# Editing an antibody Fv against a bacterial cupin

The starting design is an antibody Fv that rests on a bacterial cupin type-2 domain-containing protein, with both variable domains contributing to the interface.

Target: MPNILRATDRPTDAPRTIKFEGGHYGADVSFFAVVSDPGKRVGLHVHPYTEIWMVQEGMVRFRAGEEIVEAEPGDIMIVEPETAHGFENIGDGVLKMMCIHDAPGITQTFLDPDDA

Starting design: VH: EVQLQESGPSLVKPSQTLSLTCSVTGDVSSVNMVSWIRKFPGNKLEYMGYILRDGNTYYHPSLKSRISITRDTSKNQYYLQLNSVTTEDTATYYCASTAEGVWGAGTTVTVSS VL: DIVLTQSPATLSVTPGDSVSLSCRASQSVNFALHWYQQKSHESPRLLIKYARTSLSGIPSRFSGSGSGTDFTLSINSVETEDFGMYFCQQLEQLPYTFGGGTKLEIK

Modelled complex:
């Protein structure tokens, strides 16, 4: 029987964004399945591993290092280790995207600790 | 494929400023953060701080009043300055690209009269 | 600051022995723990990242395990080239911190 994390088993007051740390299940990757309302943002932070972003729904303004990029559904963005990055939902609807972390757990070091 | 090498004086007098250079060669475009780490006599390691490619820095709180980490992107060099040194700053100093686990060879600095 | 406590401080073994080195954190560091090897007059060499992920080129006799506060570096069938210092480092929270080290030496 595979290990199954059923959506219906999550508490009704759980955050819409799913945090999955694969190390608890023998996997070497983790992810956020992001659900973000218009105008919401995540401040600049770094990881010591590669992160891969895939936009599934909505529009995002993505900052990585000195680059600012707007992305839409189907776009894949790769963030190198130790690159400061963050994002903002710039659409008029919900943003849905996968943020895959190349590590068994998620470590985020915010440049401004108040953004944590 | 990336190499780091520290350079600078091996002897510094108390109350002076310790200045070290980290030169990065090889795949320099892959280096997004350079960290400074020192190893004291007795093998205790201390993470001193970092600088990102975009210039953002972090300094260990105990060093914040006297440390500066800077860079020159045109030379692929990173710099550590530590002001007002005492004999307790005697250590081997390393620069590192810690995401990939690549460290320089280290440079031993003695603070003595 | 998160304190990392390594034990034992010294481990004397004969080549061919299998050993385990311990690193304990004063609070959870999740999976954000690295293991380094440092031989005399050399720079530290990253062996294991994120508690258990071996870097390319690291011999398979090295393995890491644990999460949270208790971590282990295992060396199956120690070879003469493995003698030296071993450090753990946490990357969960700034300032990043290191353990005091374990010296692996020939018996």
């Amino acid at each position: 029987m595979p290990n199954i994390l059923r959506a219906t088993d999550r508490p009704t007051d759980a955050p819409r964004t799913i945090k999955f740390e694969g190390g608890h299940y023998g996997a070497d990757v983790s992810f956020f399945a992001v659900v973000s309302d218009p105008g919401k943002r995540v401040g600049l932070h770094v990881h010591p591993y590669t992160e891969i972003w895939m936009v599934q729904e909505g529009m995002v303004r993505f900052r990585a290092g000195e680059e600012i990029v707007e992305a839409e559904p189907g776009d894949i963005m790769i963030v190198e280790p130790e690159t400061a990055h963050g994002f903002e939902n710039i659409g008029d609807g919900v943003l849905k995207m996968m943020c895959i972390h190349d590590a068994p757990g998620i470590t985020q070091t915010f440049l401004d600790p108040d953004d944590a | 494929e990336v190499q780091l090498q520290e350079s600078g004086p091996s002897l510094v007098k108390p109350s002076q400023t310790l200045s070290l250079t980290c030169s990065v060669t090889g795949d320099v475009s892959s280096v997004n953060m350079v960290s400074w780490i020192r190893k004291f006599p007795g093998n205790k390691l201390e993470y001193m701080g970092y600088i990102l490619r975009d210039g953002n820095t972090y300094y260990h709180p105990s060093l914040k009043s006297r440390i500066s980490i800077t860079r020159d992107t045109s030379k692929n060099q990173y710099y550590l300055q530590l002001n007002s040194v005492t004999t307790e700053d005697t250590a081997t100093y390393y620069c590192a690209s810690t995401a990939e686990g690549v460290w320089g060879a280290g440079t031993t600095v003695t603070v003595s009269s | 600051d998160i304190v990392l406590t390594q034990s034992p401080a010294t481990l004397s073994v004969t080549p061919g022995d299998s050993v385990s080195l311990s690193c304990r954190a004063s609070q959870s560091v999740n999976f954000a723990l690295h293991w380094y090897q440092q031989k005399s007059h050399e720079s530290p060499r990253l062996l294991i990242k994120y508690a258990r992920t071996s870097l390319s080129g690291i011999p398979s006799r090295f393995s890491g395990s644990g999460s949270g506060t208790d971590f282990t570096l295992s060396i199956n069938s120690v070879e003469t080239e493995d003698f030296g210092m071993y450090f753990c480092q946490q990357l969960e929270q700034l300032p990043y911190t290191f353990g005091g080290g374990t010296k692996l030496e020939i018996k």

All structures and binding effects described here are computed rather than measured. Numbering is sequential along each chain; binder residues carry a VH or VL prefix, and unprefixed residues belong to the target.

VH Asn32 hydrogen-bonds to the target's Glu80, Thr83 and the Pro81 backbone, while VH Leu52 lies against Val46 and Leu111. VL Phe31 and VL Tyr50 both rest on Pro104, and VL Arg52 forms a salt bridge with Asp28.

## VH M33Y and VL L91G

For VH M33Y with VL L91G, the prediction is that binding deteriorates. VH Tyr33 meets Glu82 just as the methionine does, and VL Gly91 gives up a glancing contact with Pro48. Neighbouring contacts also disappear, including the hydrogen bond from VH Asn32 to Thr83, suggesting that the pair unsettles the surrounding fit.

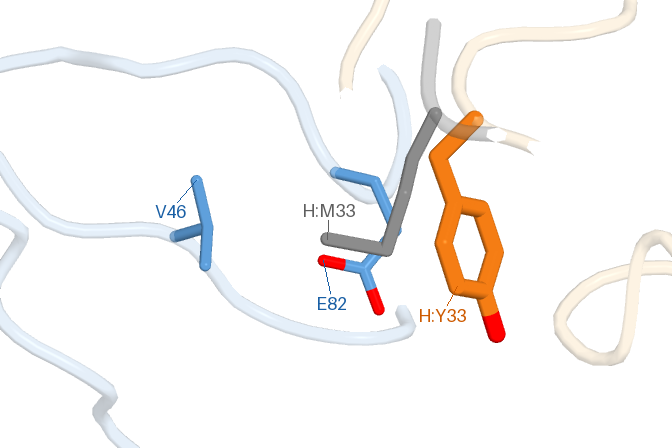
VH M33Y beside Val46 and Glu82, with the old side chain gray, the new one orange and target residues blue. These views use one predicted model apiece and draw its polar contacts as dashes; the discussion ignores those that don't recur across predictions.

## VL N30S and VL F31Q

Following VL N30S and VL F31Q, the Fv is expected to bind far more weakly. Beforehand, VL Asn30 hydrogen-bonds to Glu21 and VL Phe31 covers Gly23, His24, Pro104 and Gly105. The candidate cannot be placed reliably, but a flexible, polar glutamine is plausibly a poor substitute for a flat ring.

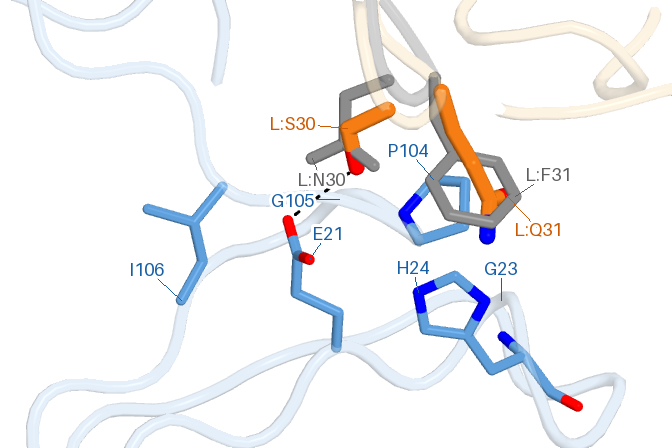
VL F31Q and VL N30S with Glu21, Gly23, His24 and Pro104.

## VH S29N and VL F31S

VH S29N with VL F31S, compared with the starting design, is predicted to reduce affinity sharply. VH Ser29 only grazes Glu80, so removing the well-packed VL Phe31 ring seems the likelier cause, although there is no dependable model of the new contacts.

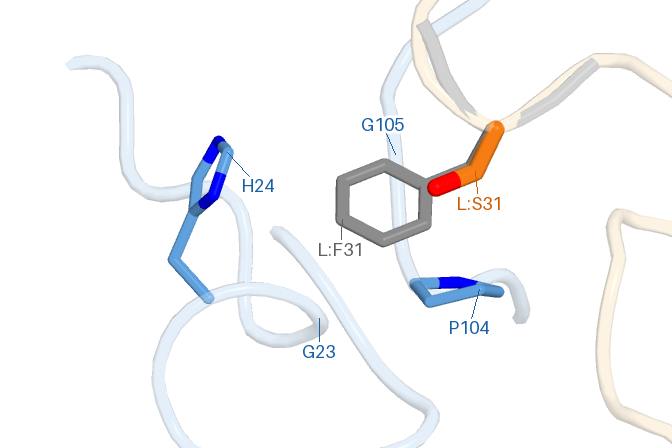
VL F31S, laid onto the earlier design's pose, beside Gly23, His24, Pro104 and Gly105.

## VH N56Y and VH E100R

The computed result for VH N56Y with VH E100R is that binding improves. VH Tyr56 keeps the asparagine's contact with Leu111 and also reaches Leu44, whereas VH position 100 has no lasting target contact before or after. Covering two leucines with a ring probably explains the gain, though neither edit is tested alone. Both are carried forward.

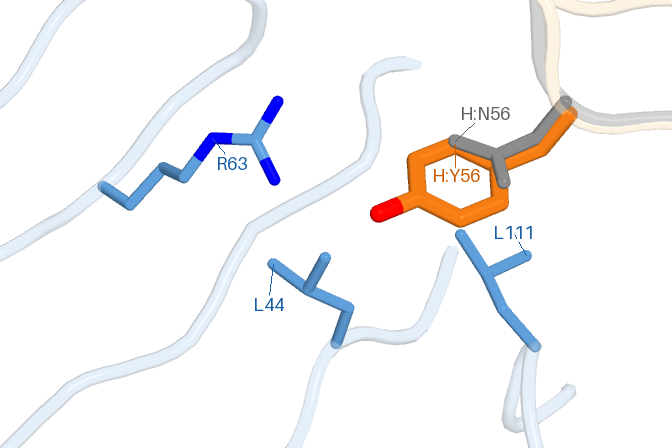
VH N56Y with Leu44, Arg63 and Leu111.

## VH L52Y and VH D54S

After VH L52Y and VH D54S, modelled binding is much weaker than in the best design so far. There, VH Leu52 fits against Val46 and Leu111, and VH Asp54 skims Gly65, Glu66 and Ala84. Tyrosine may be too bulky for the leucine's site, but the candidate's placement is too uncertain to show this.

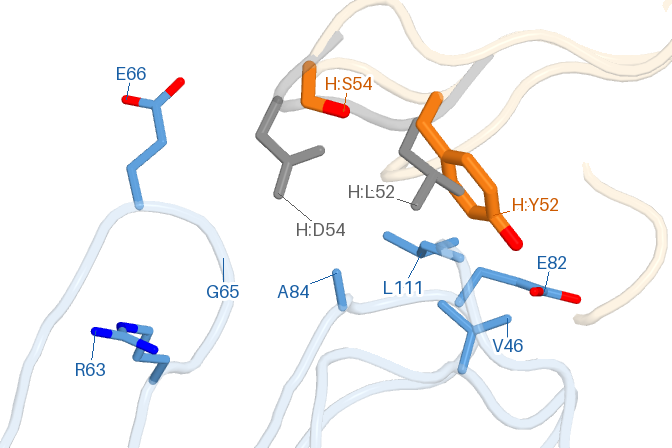
VH L52Y and VH D54S near Val46, Gly65, Glu66 and Leu111.

## VH L52Y and VL R52G

Pairing VH L52Y with VL R52G is predicted to lower affinity greatly. VH Tyr52 retains the leucine's partners and adds Glu82, while VH Asn32 loses its hydrogen bond to Glu80. VL Gly52 gives up the Asp28 salt bridge and a hydrogen bond to the Ala27 backbone. Two large losses share the tyrosine, which casts suspicion on it without isolating it.

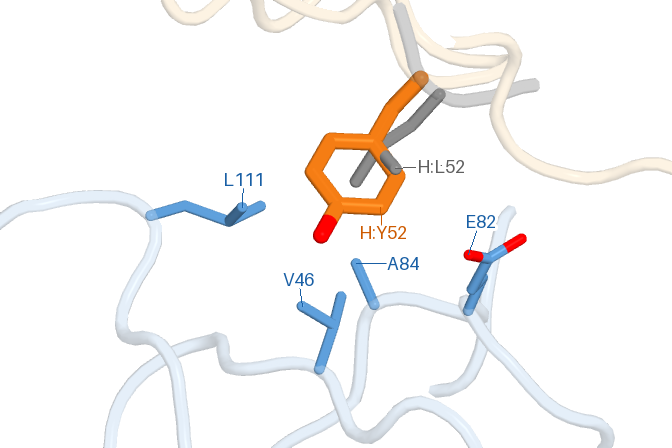
VH L52Y among Val46, Glu82, Ala84 and Leu111.

## VH R100H and VL E92D

With VH R100H and VL E92D, predicted binding holds about steady. Neither side chain at VH position 100 settles against the target, and either acid at VL position 92 merely brushes Thr107. VH Ala99 trades Pro48 for Pro81. These peripheral edits seem to matter little and are not retained.

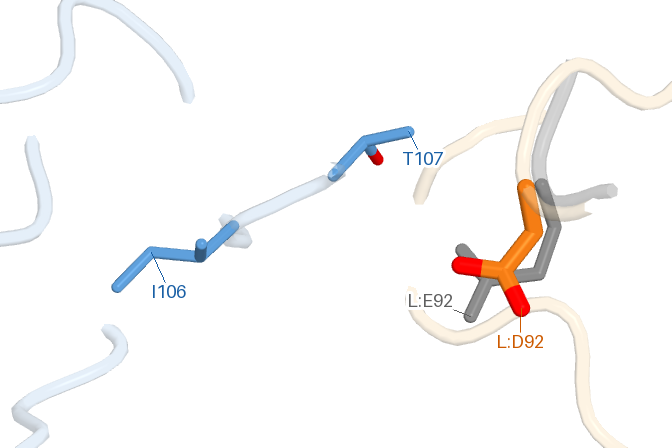
VL E92D beside Ile106 and Thr107.

## VL Y50N and VL R52E

Following VL Y50N and VL R52E, the Fv is expected to bind about as strongly as before. VL Tyr50 hydrogen-bonds to the Pro48 backbone and lies over Pro48, Tyr49, Ala103 and Pro104; asparagine keeps only Pro104. VL Glu52 replaces the salt bridge with a negative charge near Asp28. The contacts do not explain why this is tolerated, and the pair is set aside.

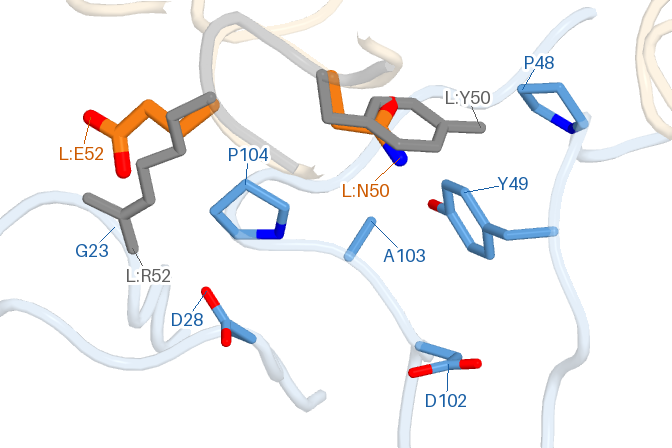
VL Y50N and VL R52E with Asp28, Pro48, Tyr49 and Pro104.

## VH N32D and VL N30R

VH N32D with VL N30R, relative to the best design so far, is predicted to reduce affinity severely. The original asparagines hydrogen-bond to acidic sites, VH Asn32 around Glu80 and VL Asn30 at Glu21. No trustworthy complex emerges for the candidate. Aspartate would remove a hydrogen-bond donor and bring negative charge toward Glu80 and Glu82, a plausible cause, though the arginine may contribute.

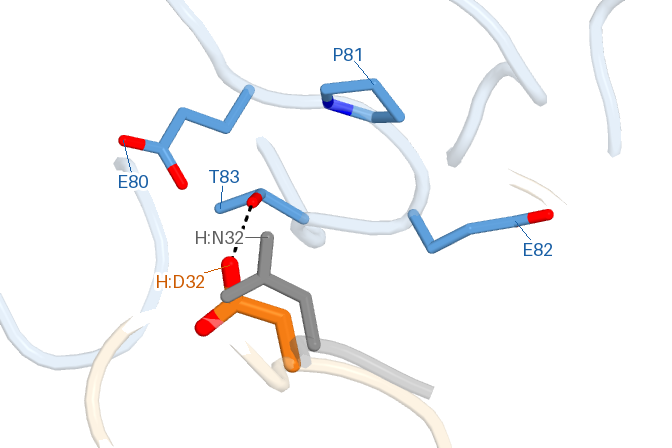
VH N32D beside Glu80, Pro81, Glu82 and Thr83.

## VL R52W

For VL R52W alone, the prediction is that binding improves. The arginine's salt bridge and its bond to the Ala27 backbone give way to a tryptophan that hydrogen-bonds to Asp28 and rests on Gly23 and Pro104. Nearby, VL Tyr50 switches its hydrogen bond from the Pro48 backbone to Thr107. The indole appears to suit this site by combining a broad face with a donor, and the edit is kept.

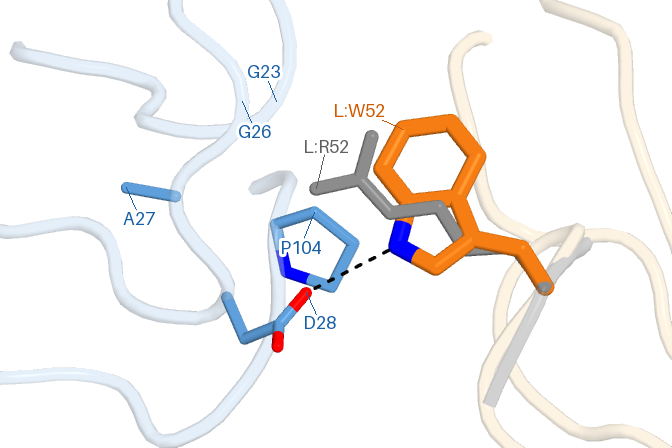
VL R52W with Gly23, Ala27, Asp28 and Pro104.

## VH D54E and VL F31L

After VH D54E and VL F31L, the Fv is modelled as binding more weakly. VH Glu54 exchanges contact with Glu66 for Gly65 and a hydrogen bond to the Ala84 backbone. VL Leu31 keeps His24 and Gly105 but loses Gly23 and Pro104, and VL Trp52 loses its hold on Asp28 and Pro104. Thinner packing in this patch probably outweighs the new contacts.

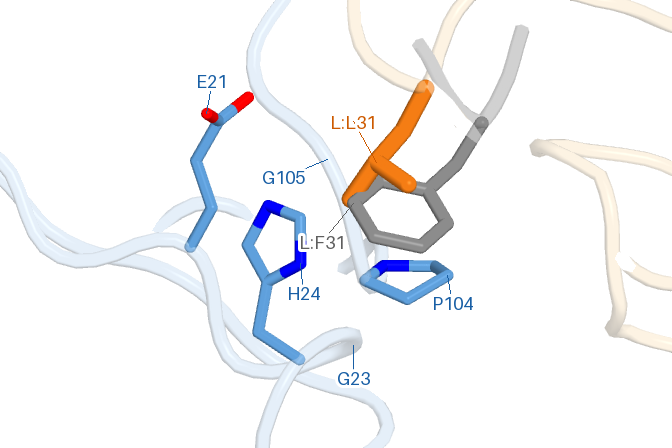
VL F31L against Gly23, His24, Pro104 and Gly105.

## VH Y50H and VL F31L

VH Y50H with VL F31L is predicted to leave affinity far below that of the best design so far. VH His50 loses the tyrosine's faint contacts with Thr109 and Leu111. VL Leu31 again misses Pro104, and the hydrogen bonds from VL Asn30 to Glu21 and VL Trp52 to Asp28 disappear. The phenylalanine may support its neighbours, although the histidine could share responsibility.

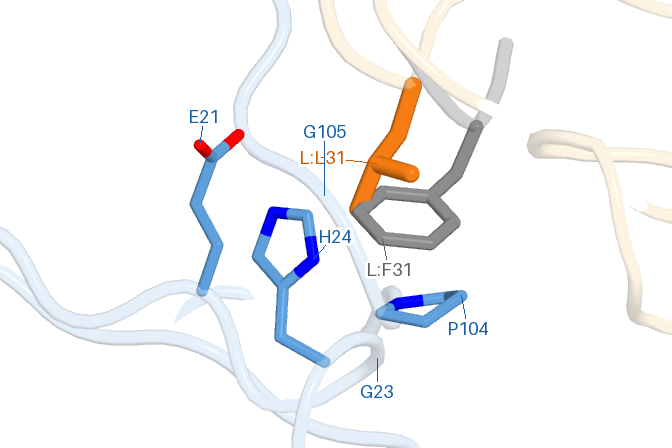
VL F31L near Glu21, Gly23, His24 and Pro104.

## VH A99G

The computed outcome for VH A99G is essentially unchanged binding. Removing the methyl group ends the packing against Pro48 and Glu82, but the hydrogen bond from the binder's backbone to Glu82 survives. The methyl therefore seems to contribute little, and with no gain from the edit, alanine stays.

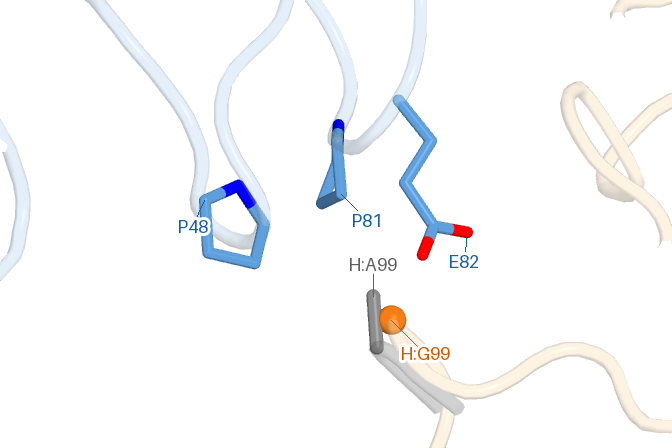
VH A99G beside Pro48, Pro81 and Glu82.

## VL Y50P and VL T53P

Following VL Y50P and VL T53P, weaker binding is expected. VL Pro50 retains only Pro104 of the tyrosine's partners, and VL Pro53 loses a slight contact with Asp28. VL Ala32 and VL Ala51 gain contacts, but VL Trp52 parts from Gly23, Asp28 and Pro104. Since asparagine at VL position 50 is tolerated in an earlier pairing, the prolines may act mainly by reshaping the loop that carries the tryptophan.

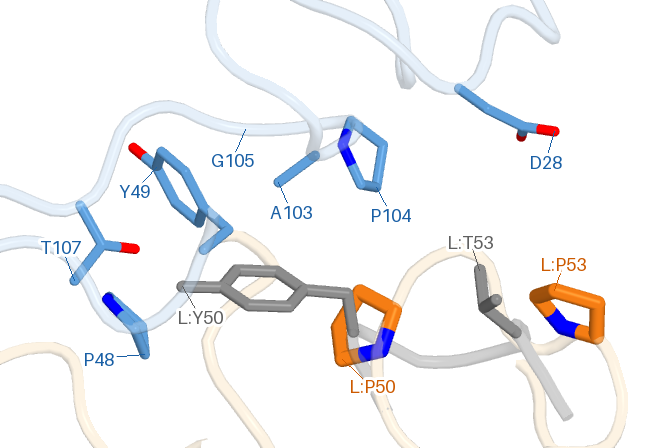
VL Y50P and VL T53P with Asp28, Pro48, Tyr49 and Pro104.

## VL L94F

VL L94F, compared with the best design so far, is predicted roughly to preserve affinity. Both side chains lean on Thr109, so the larger ring finds no new partner. VH Leu52 loses Val46 and VL Tyr96 loses its hydrogen bond to Thr109, apparently at little net cost. The leucine remains.

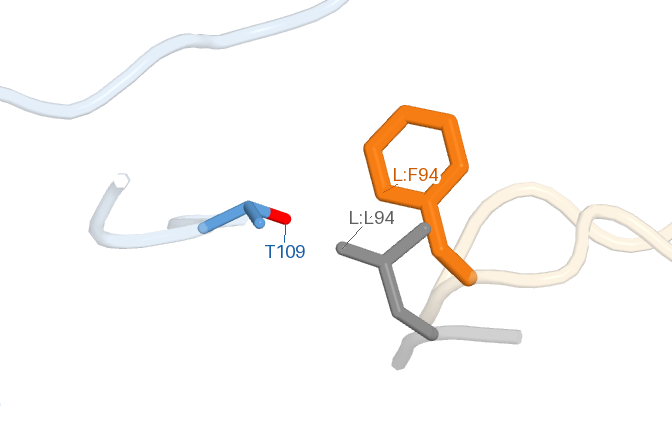
VL L94F next to Thr109.

## VL Y50F and VL Y96W

For VL Y50F with VL Y96W, modelled binding improves. VL Phe50 gives up the hydrogen bond to Thr107 but still covers Pro48, Tyr49, Ala103 and Pro104. VL Trp96 presses against Thr109 instead of hydrogen-bonding to it, and VH Ala99 loses Pro48. Aromatic surface may be worth more here than hydroxyl groups, which must shed water to bind, but neither edit can be credited separately. Both are kept.

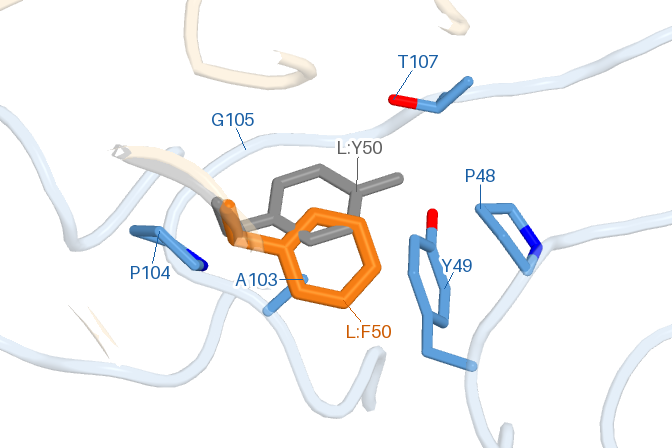
VL Y50F with Pro48, Tyr49, Ala103, Pro104 and Thr107.

## The resulting design

The best design overall combines VH N56Y and E100R with VL Y50F, R52W and Y96W. It is predicted to bind far better than the starting design, and its interface is modelled with confidence.

Final design: VH: EVQLQESGPSLVKPSQTLSLTCSVTGDVSSVNMVSWIRKFPGNKLEYMGYILRDGYTYYHPSLKSRISITRDTSKNQYYLQLNSVTTEDTATYYCASTARGVWGAGTTVTVSS VL: DIVLTQSPATLSVTPGDSVSLSCRASQSVNFALHWYQQKSHESPRLLIKFAWTSLSGIPSRFSGSGSGTDFTLSINSVETEDFGMYFCQQLEQLPWTFGGGTKLEIK

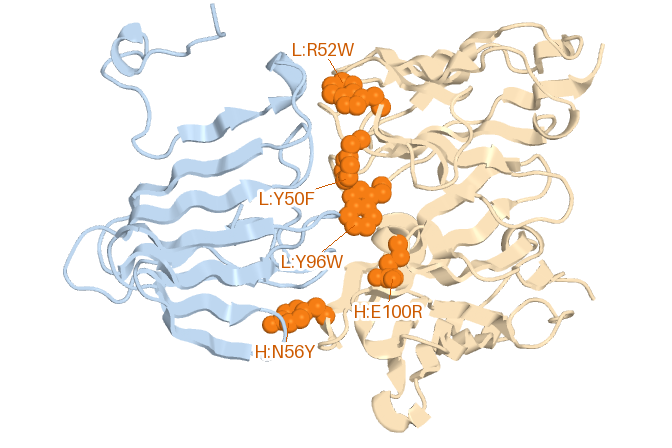
The whole final complex, with the target pale blue, the binder pale orange and side chains that differ from the start as orange spheres.

The predictions favor aromatic coverage around the target's Pro104: phenylalanines at VL positions 31 and 50, and a tryptophan at VL position 52 that also hydrogen-bonds to Asp28. The need for a ring at VL position 50 is the least certain. They also favor VH Leu52 and VH Tyr56 over the hydrophobic Leu44, Val46 and Leu111, and VL Trp96 against Thr109. Neutral donors appear to suit the acidic sites, with VH Asn32 at Glu80 and VL Asn30 at Glu21. VH positions 99 and 100 and VL positions 92 and 94 tolerate the alternatives tried in candidates with unchanged predicted binding.

On the evidence of paired edits, the predictions argue against replacing VL Phe31 with a nonaromatic residue, enlarging VH Leu52 to tyrosine, placing an acid at VH position 32, or putting prolines around VL Trp52.